The target is an NADPH-dependent FMN reductase from Acidimicrobiales.

Target sequence: MHTLKITAIVGSLRSESVNGAVARAAIEVGSSHAEIELFSVADVPLYNGDIEQVALPAAVQALHDSVGAADGVLLFSPEYNGSFPAVTKNAIDWLSRPPRGWEGTPISMVVTTPGVRAGASLRTHFEAIMAFQPVRLFPSLGIGTCGEKITDGELSDAVARAELGNFVASFADFCR

Starting binder sequence: MRERLLAIAEDFFARFEEYRRENGGDIDEDFRAFARGYAERELADDEYRAEQFLALADFYDYEQFKYDFFYVKALQ

The two are predicted to dock like this:
């Protein structure tokens, strides 16, 4: 069994992001199943078809290269207004275009929210959009009521950590 | 998961293309308006799929919607 490489993308640029904390927890609790590596989308410019037509920005090429080299992709995202935050959607917009670095790649999402619905609307929208992408979609995970589960900026709740670990293990198996 | 949405989109695509043969105007405005009407009429009894279809239609302009549909369909 070789070590899987998973590219993780966090859909928030805030320094104190809950979804960043969950991504860090996934790296820790999932380390026996996969090498999860964060890809920063901070330098990825807004999608623009005129720019695409001339040449891909360096950060966009790096994004495609990272997902193309990975055995799987995990998005860690909040839910804003029932849907994708801008930074997450922008990454998806670029990845849905040539060179389609994620073609054939397993993909899933972990949505962490303060509400009990655990990002149900975003997870529903993600499933719909991925149906038209050349990816292998794995069922998403929702972590609700996150205010009770974060201590000092880290995911501390034992049940949530176990759930995340099981999710990463299952996703890793799907990637094989 | 994918199969149901591809079937819905295939039906939508056929109906929208038929409508467009007789109607001019901005194709993306028509696409969004027709998609809303389609969801209200044809998916009235399936709120979950109506939400998914509208999210899919909102993600795309028409040219990209058509391209990605045929691309993924060919992989099936």
């Amino acid at each position: 069994m070789h070590t899987l490489k998973i590219t993780a993308i966090v859909g928030s640029l805030r320094s104190e992001s809950v979804n960043g904390a969950v991504a860090r927890a996934a790296i820790e609790v999932g380390s026996s199943h996969a090498e999860i590596e964060l890809f920063s989308v901070a330098d990825v410019p807004l999608y623009n078809g005129d720019i695409e037509q001339v040449a891909l920005p360096a950060a966009v090429q790096a994004l495609h290269d990272s997902v193309g080299a990975a055995d799987g992709v995990l998005l860690f995202s909040p839910e804003y207004n029932g849907s994708f935050p801008a930074v997450t959607k922008n990454a998806i917009d670029w990845l849905s275009r040539p060179p389609r670095g994620w073609e054939g790649t397993p993909i899933s999402m972990v949505v962490t929210t303060p509400g009990v619905r655990a990002g149900a609307s975003l997870r529903t929208h993600f499933e719909a959009i991925m149906a038209f992408q050349p990816v292998r979609l794995f069922p998403s995970l929702g972590i609700g009521t996150c205010g009770e589960k974060i201590t000092d900026g880290e995911l501390s709740d034992a049940v949530a950590r176990a759930e995340l670990g099981n999710f990463v293990a299952s996703f890793a198996d799907f990637c094989r | 998961m994918r199969e149901r949405l591809l079937a819905i989109a295939e039906d939508f695509f056929a109906r929208f293309e038929e409508y467009r043969r007789e109607n001019g105007g901005d194709i993306d405005e028509d696409f969004r308006a027709f998609a809303r009407g389609y969801a209200e009429r044809e998916l009235a009894d399936d709120e979950y799929r109506a939400e998914q279809f509208l999210a899919l239609a909102d993600f795309y302009d028409y040219e990209q919607f058509k391209y990605d549909f045929f691309y993924v369909k060919a992989l099936q």

Every structure and binding outcome here comes from prediction, and nothing has been measured.

## Round 1: Tyr48 to Lys

What does changing the binder's Tyr48 to Lys do to predicted affinity? It raises it, so this variant becomes the baseline, the design to beat. In helix 3, tyrosine rests against the target's Thr124 and hydrogen-bonds to its Glu127. Lysine still touches Thr124 but forms a salt bridge with Glu127, and that pairing of opposite charges probably explains the gain.

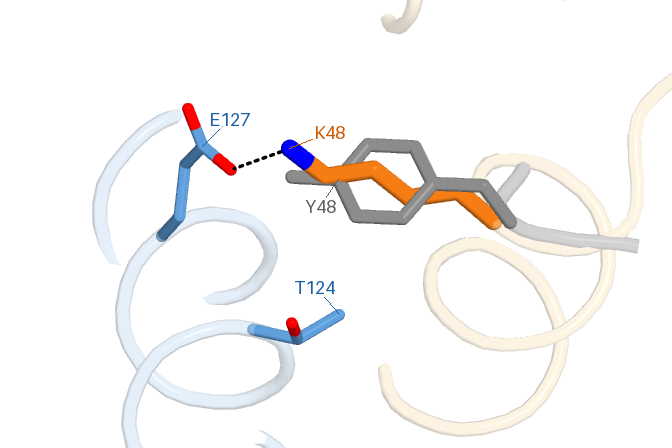
Tyr48 to Lys beside Thr124 and Glu127, with the old side chain gray, the new one orange and target residues blue. Dashes in these pictures mark polar contacts in a single prediction; the text counts only contacts that most of the models share.

## Round 2: Phe69 to Tyr

With Tyr in place of Phe69, does the binder become less sticky? No, it is predicted to be stickier, and Tyr69 joins the baseline. Either ring at this helix 4 position lies against the target's Phe132, and the added hydroxyl shows no bond to the target. The binder's Leu5 now also reaches Phe132, so the benefit may come from a snugger fit around that residue.

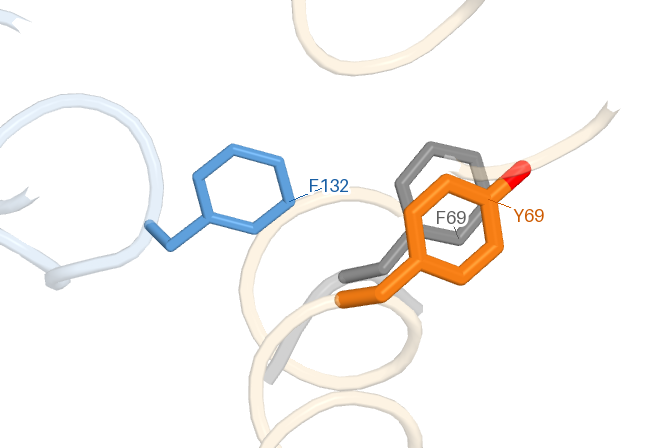
Phe69 to Tyr, shown with the target's Phe132.

## Round 3: Gln52 to Leu

Is Gln52 to Leu one to keep or toss? Toss it, as predicted binding worsens sharply. From helix 3, glutamine hydrogen-bonds to the target's Glu127 and the backbone of Thr124, while nestling against Thr124 and Ala128. The variant has no reliable modelled pose. Leucine's side chain cannot hydrogen-bond, which likely leaves those polar groups without their partner.

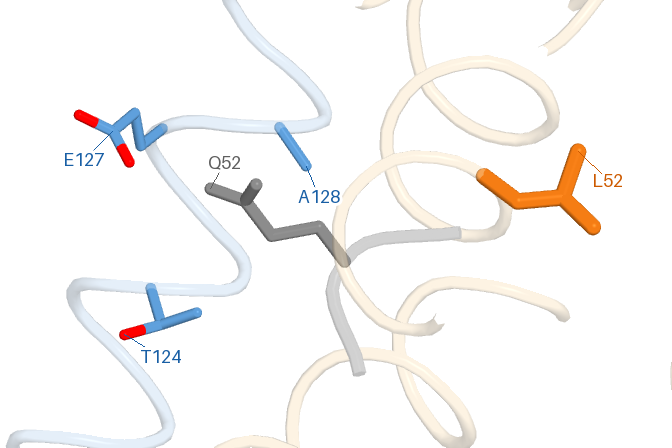
Gln52 to Leu, laid onto the earlier design's pose, with the target's Thr124, Glu127 and Ala128.

## Round 4: Glu51 to Lys

How does Glu51 to Lys affect expected affinity? It lowers it greatly. The binder's glutamate, in helix 3, touches the target's His125 and hydrogen-bonds to it. With lysine, no convincing complex emerges. The substitution reverses the charge and removes a hydrogen-bond acceptor, which His125 may need opposite it.

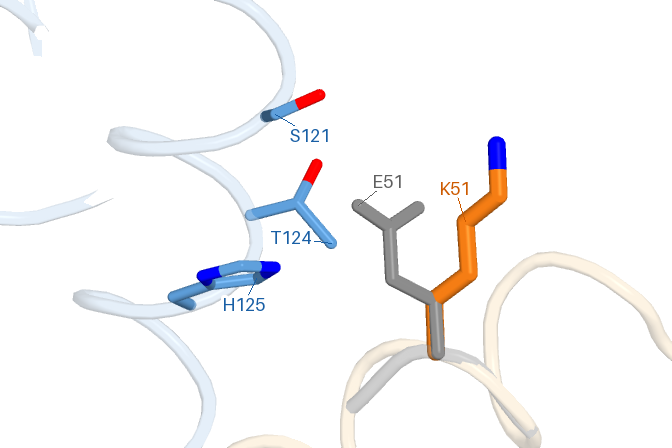
Glu51 to Lys, overlaid on the earlier design's pose near the target's Ser121, Thr124 and His125.

## Round 5: Phe59 to Tyr

Does Phe59 to Tyr make the binder less sticky? Yes, much less, according to the prediction. This helix 3 phenylalanine sits against the target's Lys89, Ile92 and Ile129, and the tyrosine variant cannot be placed with confidence. The largely greasy site may have no room for a hydroxyl, or no partner for it. The same substitution helps at position 69, so its effect depends on the surroundings.

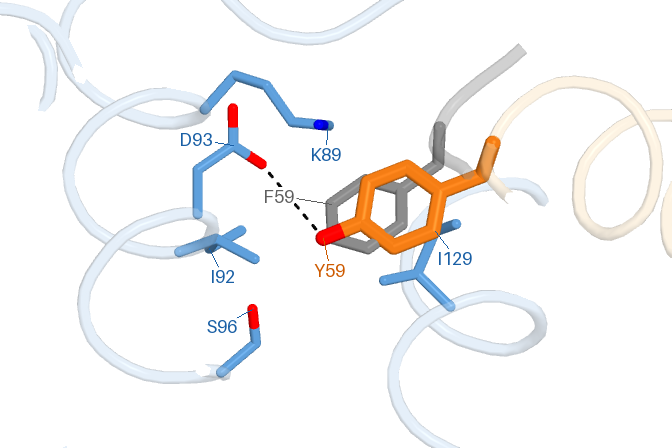
Phe59 to Tyr among the target's Lys89, Ile92, Asp93, Ser96 and Ile129.

## Round 6: Val72 to Ala

Keep or toss Val72 to Ala? Toss, because computed binding is far weaker. Valine in helix 4 presses against the target's Phe132 and Gln133, whereas the alanine variant finds no dependable pose. Although alanine suits a helix, its short side chain probably leaves a gap beside Phe132.

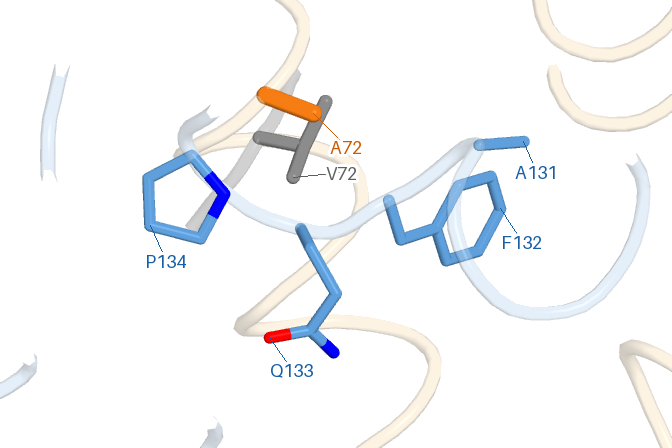
Val72 to Ala beside the target's Ala131, Phe132, Gln133 and Pro134.

## Round 7: Leu56 to Asn

What happens to predicted affinity when Leu56 becomes Asn? It falls steeply. In the baseline, this helix 3 leucine covers the target's Ala128, Ile129 and Phe132. With asparagine, the binder's placement is uncertain. Burying an amide against nonpolar side chains would cost it its bonds to water and offer little in return, a likely reason for the drop.

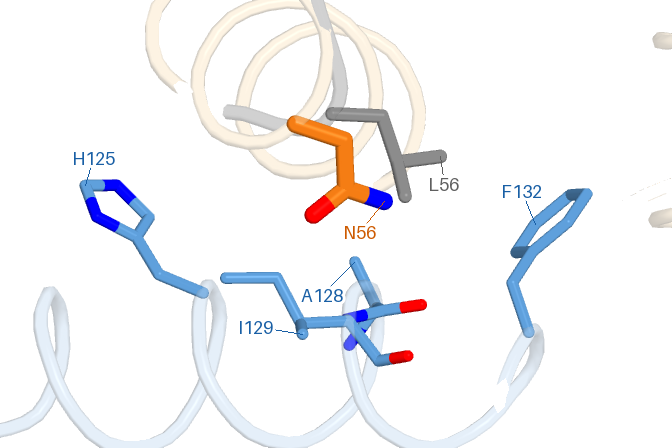
Leu56 to Asn, superimposed on the earlier design's pose, with the target's His125, Ala128, Ile129 and Phe132.

## Round 8: Tyr69 to Leu

Is the binder less sticky with Tyr69 changed to Leu? Yes, it is predicted to be far less so. The tyrosine ring meets the target's Phe132, and the leucine variant yields no trustworthy complex. Since both phenylalanine and tyrosine support a modelled interface, this position seems to need the breadth of an aromatic ring as well as hydrophobicity.

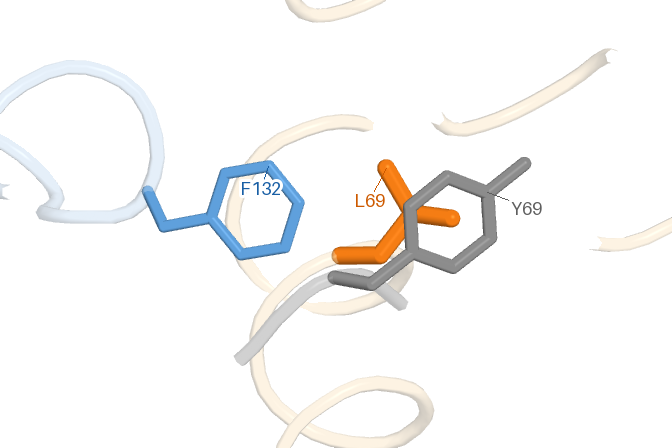
Tyr69 to Leu next to the target's Phe132.

## Round 9: Glu51 to Arg

Should Glu51 to Arg be kept or tossed? Tossed, since expected binding deteriorates badly. Glutamate's hydrogen bond to the target's His125 gives way to a model with no settled pose. Like lysine, arginine is long, positive and a hydrogen-bond donor, so it probably cannot stand in for the carboxylate.

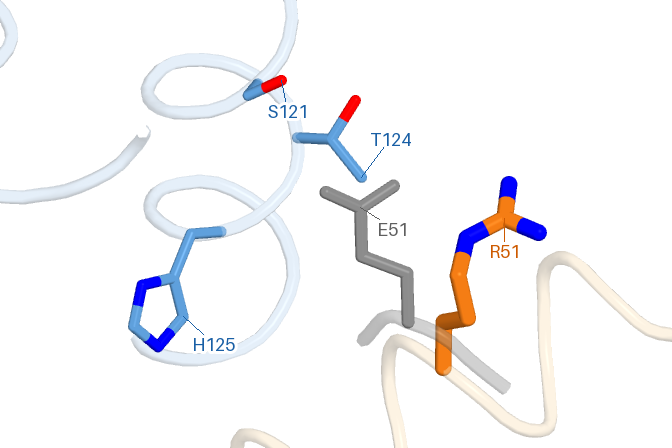
Glu51 to Arg near the target's Ser121, Thr124 and His125.

## Round 10: Ala9 to Asp

What does Ala9 to Asp do to computed affinity? It reduces it by a wide margin. The small alanine in helix 1 lies against the target's Phe132, and the aspartate variant has no credible docked arrangement. A larger, charged side chain is probably costly to bury here, and aspartate also tends to destabilize the middle of a helix.

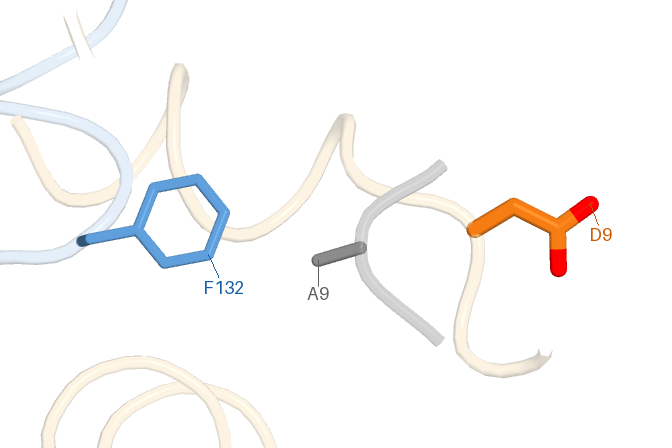
Ala9 to Asp, laid onto the earlier design's pose beside the target's Phe132.

## Round 11: Met1 to Ile

Does the binder lose stickiness with Met1 to Ile? Yes, it is modelled as less sticky. Both residues touch the target's Glu127 from the loop at the start of the binder. Elsewhere, however, the binder's Leu5 loses touch with Phe132, and its Leu56 with Ile129. The branched isoleucine may shift how the binder sits, loosening hydrophobic packing nearby.

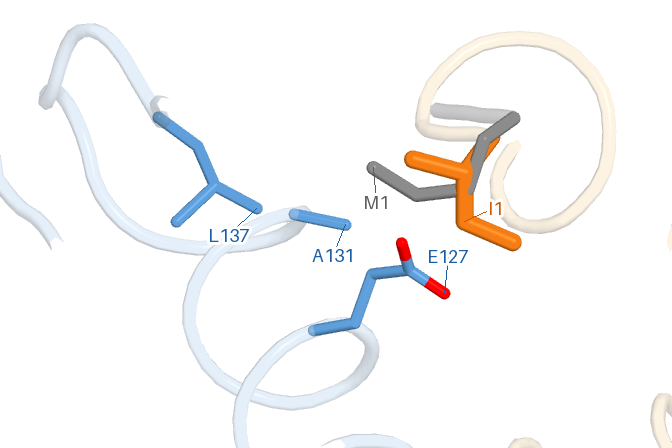
Met1 to Ile with the target's Glu127, Ala131 and Leu137.

## Round 12: Leu5 to Phe

Is Leu5 to Phe worth keeping? No, predicted binding becomes much worse. Leucine in helix 1 fits against the target's Ala128 and Phe132, while the phenylalanine variant gives no secure pose. Both side chains are hydrophobic, so the likely problem is shape, with a rigid ring crowding a space that leucine already fills.

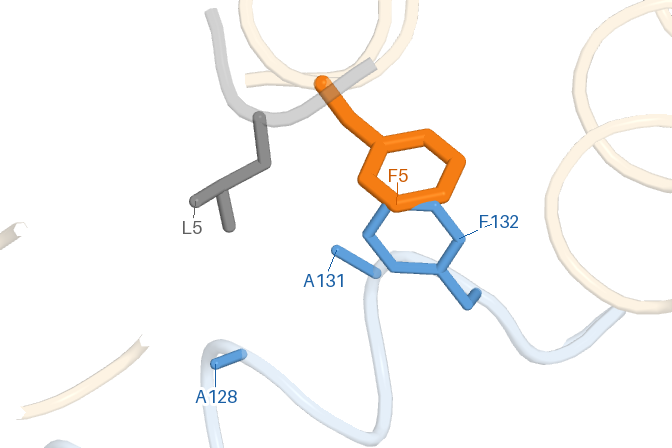
Leu5 to Phe, overlaid on the earlier design's pose, with the target's Ala128, Ala131 and Phe132.

## Round 13: Tyr67 to Glu

What does Tyr67 to Glu do to expected affinity? It raises it, and Glu67 enters the baseline alongside Lys48 and Tyr69. Tyrosine in helix 4 only grazes the target's Arg100. Glutamate instead forms a salt bridge with Arg97, and the binder's Asp68 picks up contact with Phe132. Negative charge appears to suit this arginine-bearing target loop.

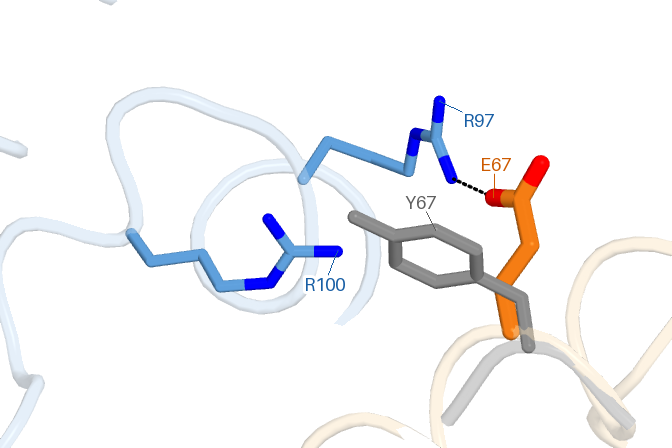
Tyr67 to Glu beside the target's Arg97 and Arg100.

## Round 14: Arg49 to Gly

With Arg49 to Gly, does the binder become less sticky? Yes, its predicted hold weakens. Neither residue at this helix 3 position makes lasting contact with the target, though the binder's Leu5 slips away from Phe132. Direct contacts do not explain the result. Glycine's flexibility may unsettle the helix that carries Lys48, Glu51 and Gln52.

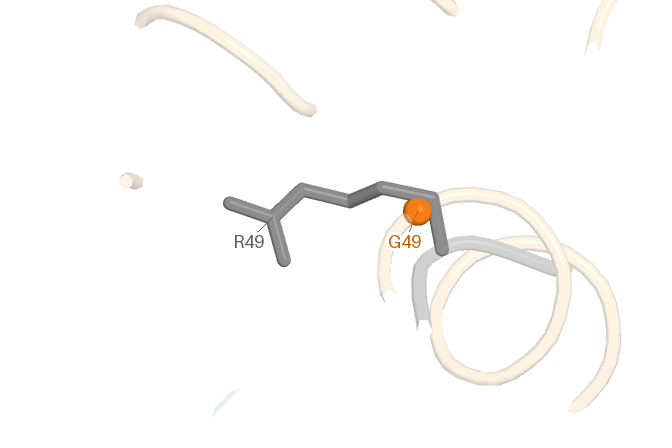
Arg49 to Gly, with no target residue close enough to be drawn.

## Round 15: Glu51 to His

Keep or toss Glu51 to His? Toss, as modelled binding is far poorer. Glutamate touches and hydrogen-bonds to the target's His125, but the histidine variant cannot be confidently docked. Histidine is mostly neutral, so added positive charge is unlikely to be the whole story at this position. Lysine, arginine and histidine all remove the carboxylate, the simplest shared explanation.

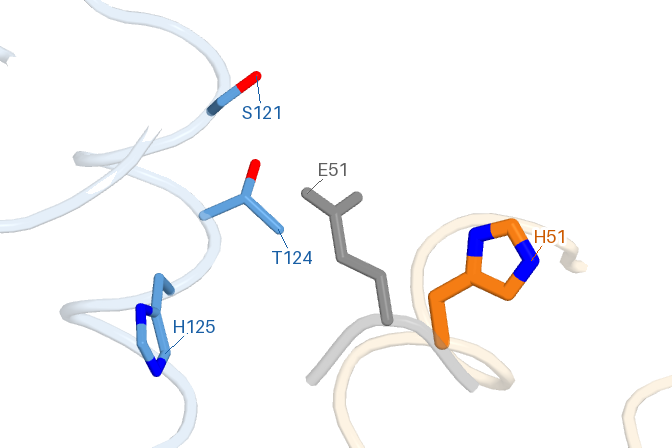
Glu51 to His near the target's Ser121, Thr124 and His125.

## The resulting design

The best design combines Tyr48 to Lys, Phe69 to Tyr and Tyr67 to Glu. It is predicted to bind far better than the starting binder, with a confidently modelled interface.

Final binder sequence: MRERLLAIAEDFFARFEEYRRENGGDIDEDFRAFARGYAERELADDEKRAEQFLALADFYDYEQFKEDYFYVKALQ

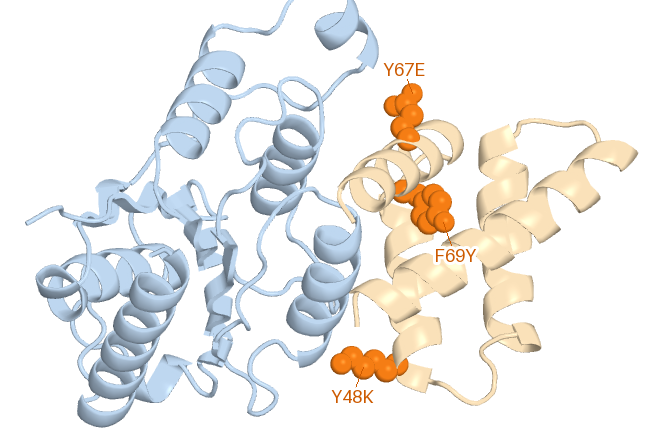
The whole final complex, with the target pale blue, the binder pale orange and the side chains that differ from the start as orange spheres.

What does this target want from a binder? The predictions favor close hydrophobic packing around its Phe132 and neighboring Ala128, Ile129 and Ile92. On the binder, that means leucines at 5 and 56, a small alanine at 9, phenylalanine at 59, valine at 72 and an aromatic ring, preferably tyrosine, at 69.

Around that core, they favor matched polar partners: binder Lys48 for target Glu127, Glu51 for His125, Gln52 for Thr124 and Glu127, and Glu67 for Arg97. The binder's Asp68 also pairs with Arg100, and its Arg2 bonds to the target backbone at Ala131, Gln133 and Val135, though neither is tested by substitution.

The predictions argue against adding polar groups at binder positions 9, 56 or 59, enlarging Leu5, shrinking Val72, or giving up the ring at 69 or the hydrogen bonding of Glu51 and Gln52. They also favor methionine over isoleucine at position 1, and avoiding glycine at 49, even though that position has no steady contact with the target.